The target is the lichenan-specific phosphotransferase enzyme IIB component from Bacillota, part of a bacterial sugar uptake system. The site is a mostly helical surface where hydrophobic side chains lie among lysines.

Target sequence: MKIVLCCAGGFSTTMLMDSMKNTIKKSEKLKEKDFKFIAIPVDILESEVEGCDAVVVGPQIAHKLDYIKSIIDPHEIPYVVVDKETYGKMDGATVLKKVLIECKKADMKKIK

Starting minibinder, 85 residues: GIDAFKLKKEFPFLFRFIMSLKELFLLIYALEGKPIKESVEINVKEAPNATLDVEYDPNTETFKVEVYDKNGKLVDTFILRKDDQ

Predicted complex (target, then binder):
Amino acid sequence: MKIVLCCAGGFSTTMLMDSMKNTIKKSEKLKEKDFKFIAIPVDILESEVEGCDAVVVGPQIAHKLDYIKSIIDPHEIPYVVVDKETYGKMDGATVLKKVLIECKKADMKKIK
Amino acid sequence: GIDAFKLKKEFPFLFRFIMSLKELFLLIYALEGKPIKESVEINVKEAPNATLDVEYDPNTETFKVEVYDKNGKLVDTFILRKDDQ
Repeated sequence: MKIVLCCAGGFSTTMLMDSMKNTIKKSEKLKEKDFKFIAIPVDILESEVEGCDAVVVGPQIAHKLDYIKSIIDPHEIPYVVVDKETYGKMDGATVLKKVLIECKKADMKKIK
Repeated sequence: GIDAFKLKKEFPFLFRFIMSLKELFLLIYALEGKPIKESVEINVKEAPNATLDVEYDPNTETFKVEVYDKNGKLVDTFILRKDDQ
């Protein structure tokens, strides 16, 4: 599963990504090897759509959501917009939960 | 009641989605160790533009799924056990 993080960049994005990885690492049922996390500036999002299963949108760039959707909607890639409180806490468990739910929703659309 | 059987028979697309969501929430419970209460928006034939309010109670090992239509009206409630398939 390839998860692309579009956040403000820098140290905060890395901390959120590490929190998500730690959530998986503590799990007995999830395997870290089954996940790939990539943190990028929104400007290069188009170069990362290949094999992308979900996009995480940081609160500082939530105003660019229409642009992000123009790139990911043609590929039917689900997304999560992280609220300021969740981002400020670096709550990777909550972000991962929301990503998994959105991926499940996307899978259900294909079952038709 | 025996809501899983009724759900599977009468609402097969909704059933498949709810069972997949149940498996996911059991996984999340194993990760967090906390009761789960989430609202999930769905759009399937049997519940177009609906909202599912899903709650898992680890003490009773049951899921309560409340289905709200597009107008926010509660239209169904299903009680599912952890082991329902």

All structures and binding outcomes here come from computation, not from measurement. At the start, the binder lays helix 2 against target K97, L100, I101, K104, K105 and M108, reaching across to target S27, K29 and L30, with support from its strand 1. Mutations are always on the binder, and each variant is built on the best design so far, the parent.

## F17W + F25R

Both phenylalanines sit on helix 2, F17 against target K105 and M108, and F25 against target I101. The predicted affinity of F17W + F25R trails that of the parent. No reliable pose emerges. Arginine may be a poor partner for the nonpolar I101, though the larger tryptophan could also contribute.

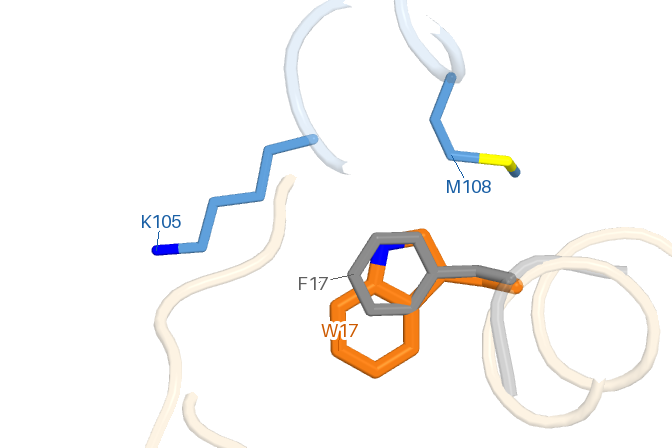
F17W overlaid on the parent's pose near target K105 and M108, with the old side chain gray, the new one orange and target residues blue. Only one of the repeated predictions is pictured each time, with dashes for its possible hydrogen bonds; the discussion ignores those that don't recur across predictions.

## L24W + I28Q

Along the same helix, L24 touches target L100 and I101, and I28 rests on target K97. Versus the parent, L24W + I28Q is predicted to bind worse. Its placement is uncertain, but a bulky indole and a polar amide could each spoil the fit that aliphatic side chains provide.

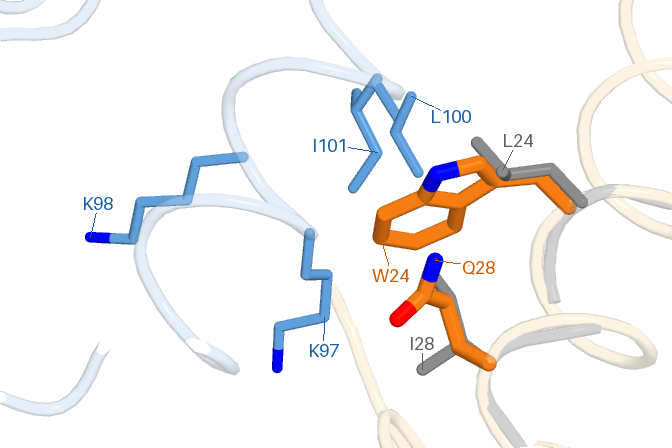
L24W + I28Q overlaid on the parent's pose, with target K97, K98, L100 and I101.

## F17D + L31T

F17 lies against target K105 and M108, while L31, four helical turns away, meets target S27 and L30. With F17D + L31T on the binder, predicted affinity increases greatly, and this variant becomes the parent.

D17 keeps the M108 contact, and T31 only grazes target T23 and S27. On strand 1, binder E38 gains a salt bridge to target K105, and binder V40 reaches M108. An acid plausibly suits these lysine-rich surroundings, although the two mutations cannot be credited separately.

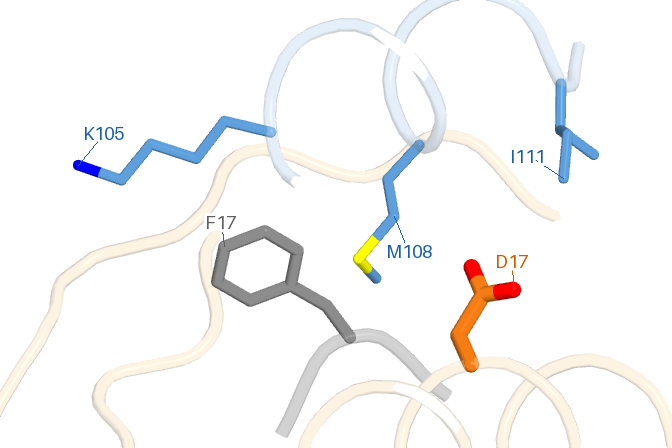
F17D with target K105, M108 and I111.

## D17L + L27K + A30G

D17 touches target M108, L27 covers target K29 and L30, and A30 has no lasting contact. Relative to the parent, D17L + L27K + A30G seems to strongly disfavor complex formation in the model.

L17 still meets M108, but K27 retains only K29, and the pose shifts. Binder F13, L24 and F25 gain contacts, while binder S20, L21 and I28 lose theirs with target K104, M108 and I101, respectively. Repulsion between lysines, loss of the acid and a helix loosened by glycine are all possible costs.

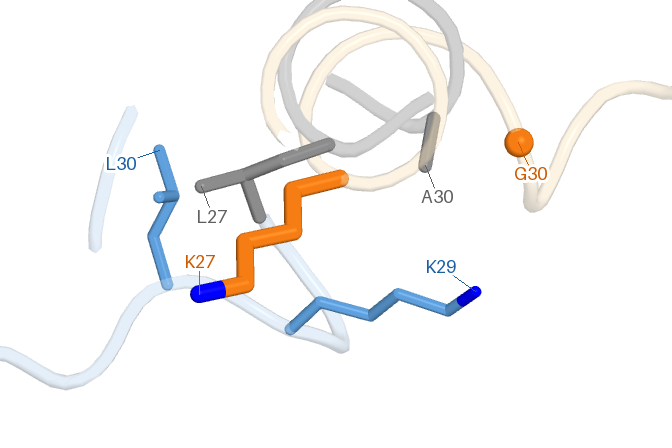
L27K + A30G with target K29 and L30.

## L24G + A47Y

In this parent, L24 nestles against target L100 and K104, whereas A47, in a loop, makes no persistent contact. Once L24G + A47Y modifies the binder, its predicted affinity falls sharply. No dependable pose results. Glycine is the likelier cause, since it removes a central hydrophobic side chain and favors helices poorly.

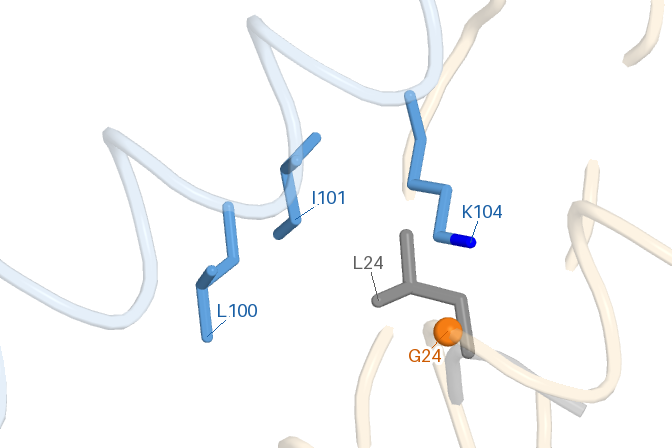
L24G with target L100, I101 and K104.

## L24G + E41D

Here the loss of L24, which touches target L100 and K104, accompanies a shortening of E41, the strand 1 salt-bridge partner of target K109. The affinity computed for L24G + E41D falls far short of the parent's. Again the binder cannot be placed with confidence. The shared glycine points to a need for the leucine, leaving the effect of aspartate unresolved.

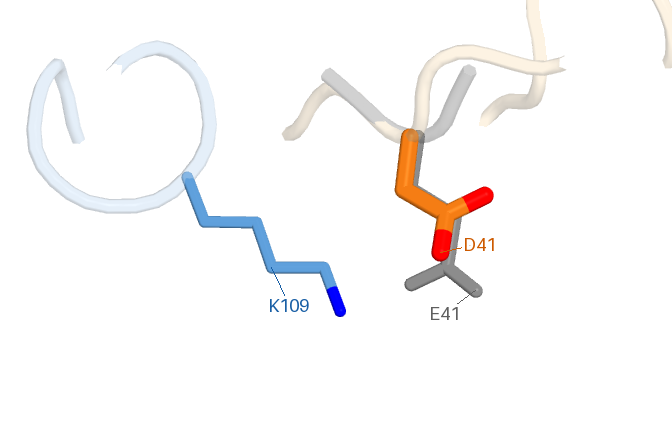
E41D with target K109.

## L21Q + A30S + V40L

L21 on helix 2 contacts target K104 and M108, V40 on strand 1 contacts target K105 and M108, and A30 has no stable partner. Against the parent, L21Q + A30S + V40L is expected to bind far worse. The bound arrangement is unclear. Packing around M108 may suffer from both a polar glutamine and a leucine larger than the strand-favoring valine.

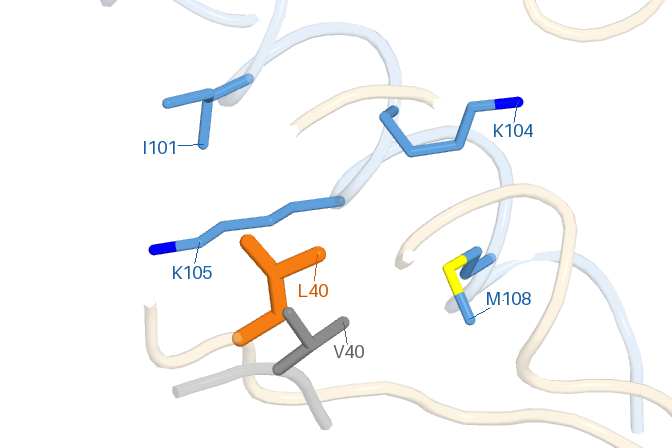
V40L overlaid on the parent's pose, with target I101, K104, K105 and M108.

## E32T + E41F

E32 on helix 2 and E41 on strand 1 form salt bridges with target K97 and K109, respectively. With E32T + E41F in place, modelled affinity is much decreased relative to the parent. There is no trustworthy pose to inspect, but neither replacement can form a salt bridge, and removing two acids probably weakens attraction to this basic surface.

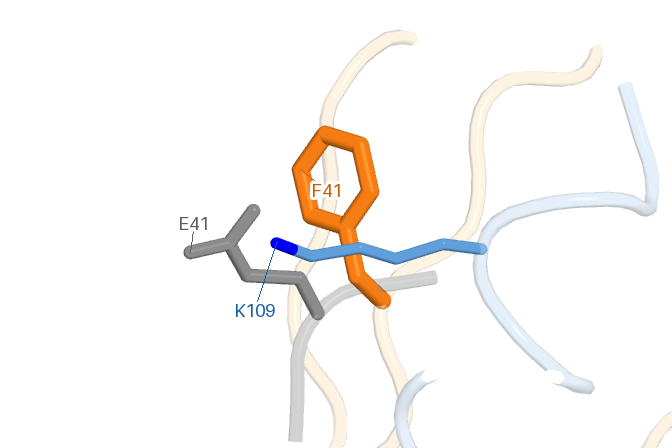
E41F overlaid on the parent's pose, with target K109.

## D17L + E32D + E61D

D17 touches target M108 and E32 both lies along and pairs with target K97, while E61 on strand 3 has no regular contact. In the prediction, D17L + E32D + E61D seems to disfavor complex formation relative to the parent.

L17 reaches target M108 and I111, and D32 keeps the salt bridge but loses the packing. The cost may lie in the charge lost at 17 or the shorter reach at 32, and the added hydrophobic contact does not make up for it.

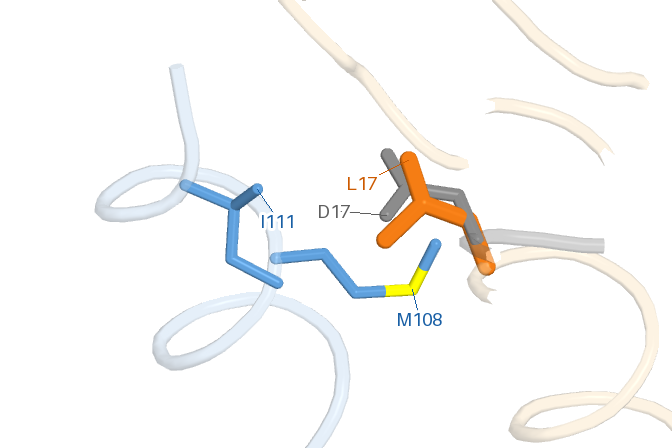
D17L with target M108 and I111.

## L21Y + I28W + T31Y

L21 meets target K104 and M108, I28 meets target K97 and I101, and T31 brushes target T23 and S27. When the binder takes on L21Y + I28W + T31Y, its computed affinity drops steeply. No convincing pose is found, perhaps because three large rings on one helical face prevent close approach.

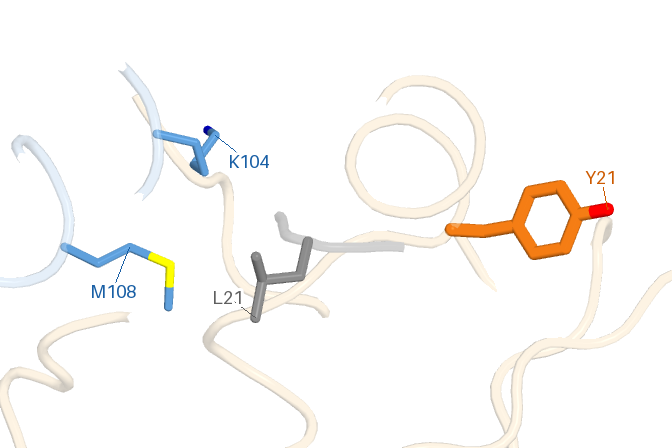
L21Y overlaid on the parent's pose, with target K104 and M108.

## L27F + I28V

L27 sits against target K29 and L30, and I28 against target K97 and I101. The predicted affinity conferred by L27F + I28V is below the parent's. Both new residues keep those partners, and binder L24 even gains I101, so the contacts do not explain the decline.

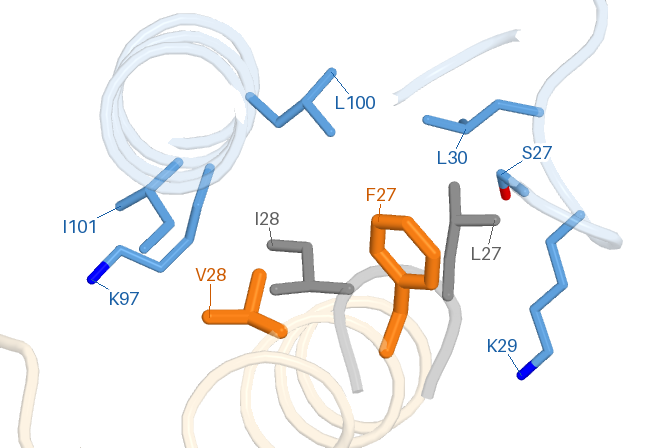
L27F + I28V with target S27, K29, L30, K97, L100 and I101.

## S20Y + L21F

S20 hydrogen-bonds to target K104, and its neighbor L21 leans on K104 and target M108. Compared with the parent, S20Y + L21F is predicted to bind much worse. The complex is poorly defined. Adjacent aromatics could crowd K104 and sacrifice the hydrogen bond.

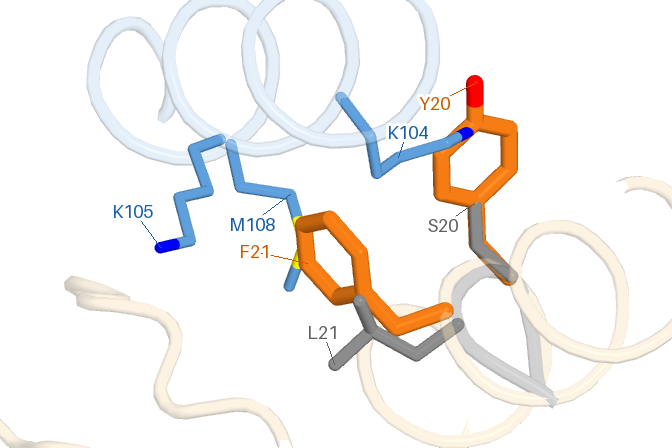
S20Y + L21F overlaid on the parent's pose, with target K104, K105 and M108.

## I28Y + E38F + N43Y

I28 contacts target K97 and I101, E38 touches I101 and pairs with target K105, and loop residue N43 skims target I111 and K112. With I28Y + E38F + N43Y on the binder, expected affinity sinks far below the parent's. No pose is secure enough to interpret. The missing acid is one suspect and crowding at 28 another, which would fit the earlier variant carrying tryptophan there.

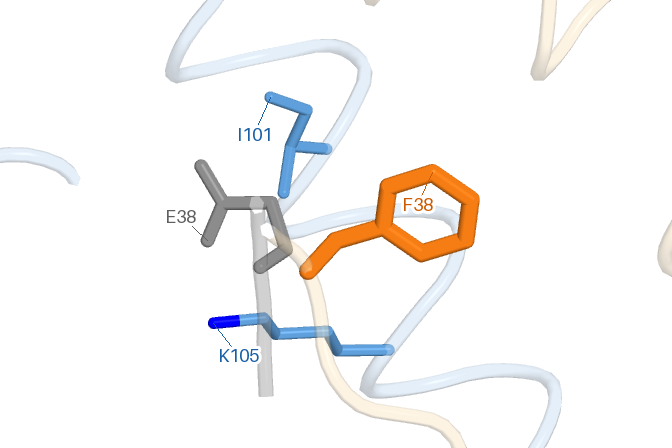
E38F overlaid on the parent's pose, with target I101 and K105.

## L24Q + L27W

L24 rests on target L100 and K104, and L27 on target K29 and L30. Relative to the parent, L24Q + L27W is modelled as strongly disfavoring complex formation. The binder's position is left uncertain. Every replacement of L24 so far accompanies a decline, suggesting a need for a medium-sized nonpolar residue, though tryptophan at 27 may add strain.

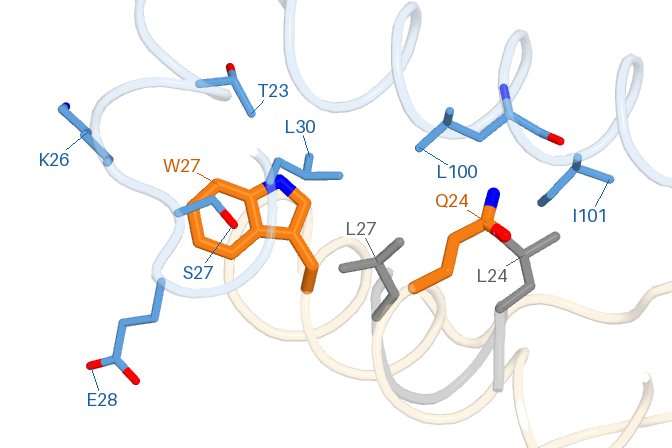
L24Q + L27W overlaid on the parent's pose, with target T23, K26, S27, E28, L30, L100 and I101.

## S20E + I28V + T31L

S20 hydrogen-bonds to target K104, I28 touches target K97 and I101, and T31 scarcely reaches target T23 and S27. Through S20E + I28V + T31L, the binder's predicted affinity rises, making this the new parent.

E20 forms a salt bridge with K104, albeit near the like charge of target D107. V28 keeps both partners, and the restored L31 meets target L30 and L96. Binder L24, E32 and E38 add contacts, while binder E41 loses its salt bridge to target K109. The new ion pair and fuller packing at 31 are the likeliest benefits, though neither is isolated.

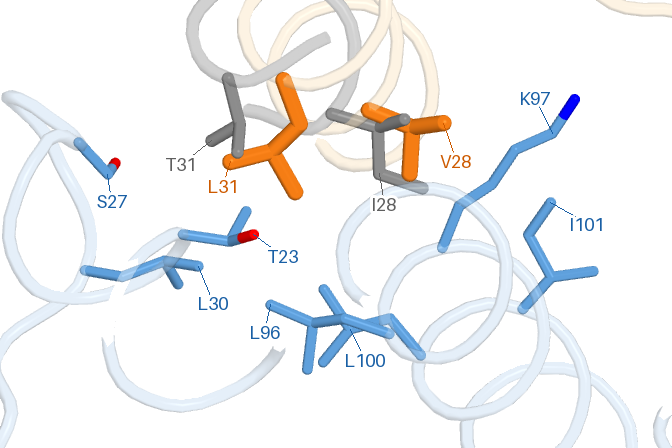
I28V + T31L with target T23, S27, L30, L96, K97, L100 and I101.

## V28I + E32L

V28 contacts target K97 and I101, while E32 lies along K97, pairs with its charge and hydrogen-bonds to target T94. The predicted affinity of V28I + E32L exceeds the parent's, and both mutations are kept.

I28 has the same partners as valine, and L32 trades the polar interactions for packing against target A93 and K97. Nonpolar contact with the lysine's stem may matter more here than charge, consistent with the declines in variants carrying the shorter threonine or aspartate. The extra carbon at 28 could also be responsible.

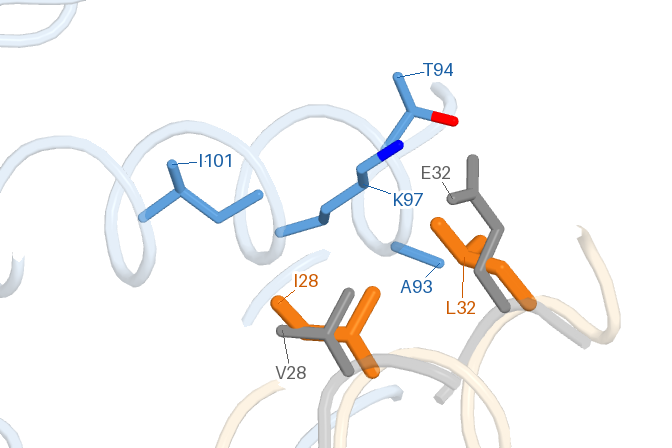
V28I + E32L with target A93, T94, K97 and I101.

## The resulting design

This last variant is the best overall, predicted to bind far better than the start. With positions 28 and 31 back to their starting residues, its net change is F17D + S20E + E32L.

Final sequence: GIDAFKLKKEFPFLFRDIMELKELFLLIYALLGKPIKESVEINVKEAPNATLDVEYDPNTETFKVEVYDKNGKLVDTFILRKDDQ

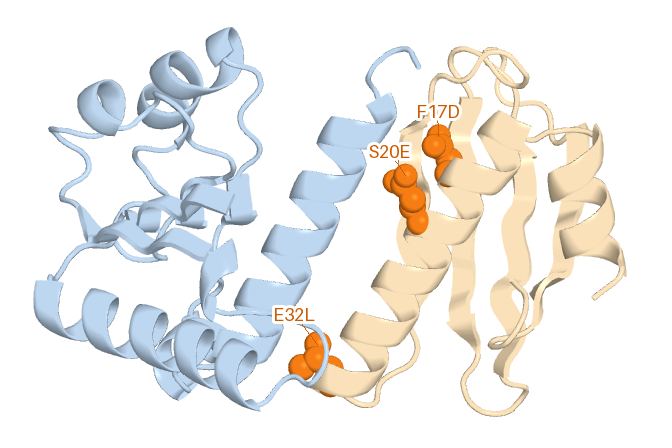
The whole final complex, target pale blue and binder pale orange, with side chains that differ from the start as orange spheres.

## What this target wants

The predictions favor an aliphatic stripe along binder helix 2: L21 on target M108, L24 and I28 around target L100 and I101, L27 and L31 on target L30, and L32 against target A93 and K97. Binder V40 and I42 add packing around M108, and binder N43 makes backbone hydrogen bonds to the target's C-terminal end.

Around that stripe they favor acids, with binder D17, E20 and E38 pairing with target K112, K104 and K105, respectively. Because mutations come in groups, each single-position preference is an inference. Within that limit, the predictions argue against glycine or polar residues in the middle of the stripe, aromatics in place of its leucines and isoleucine, and stripping the acids from strand 1.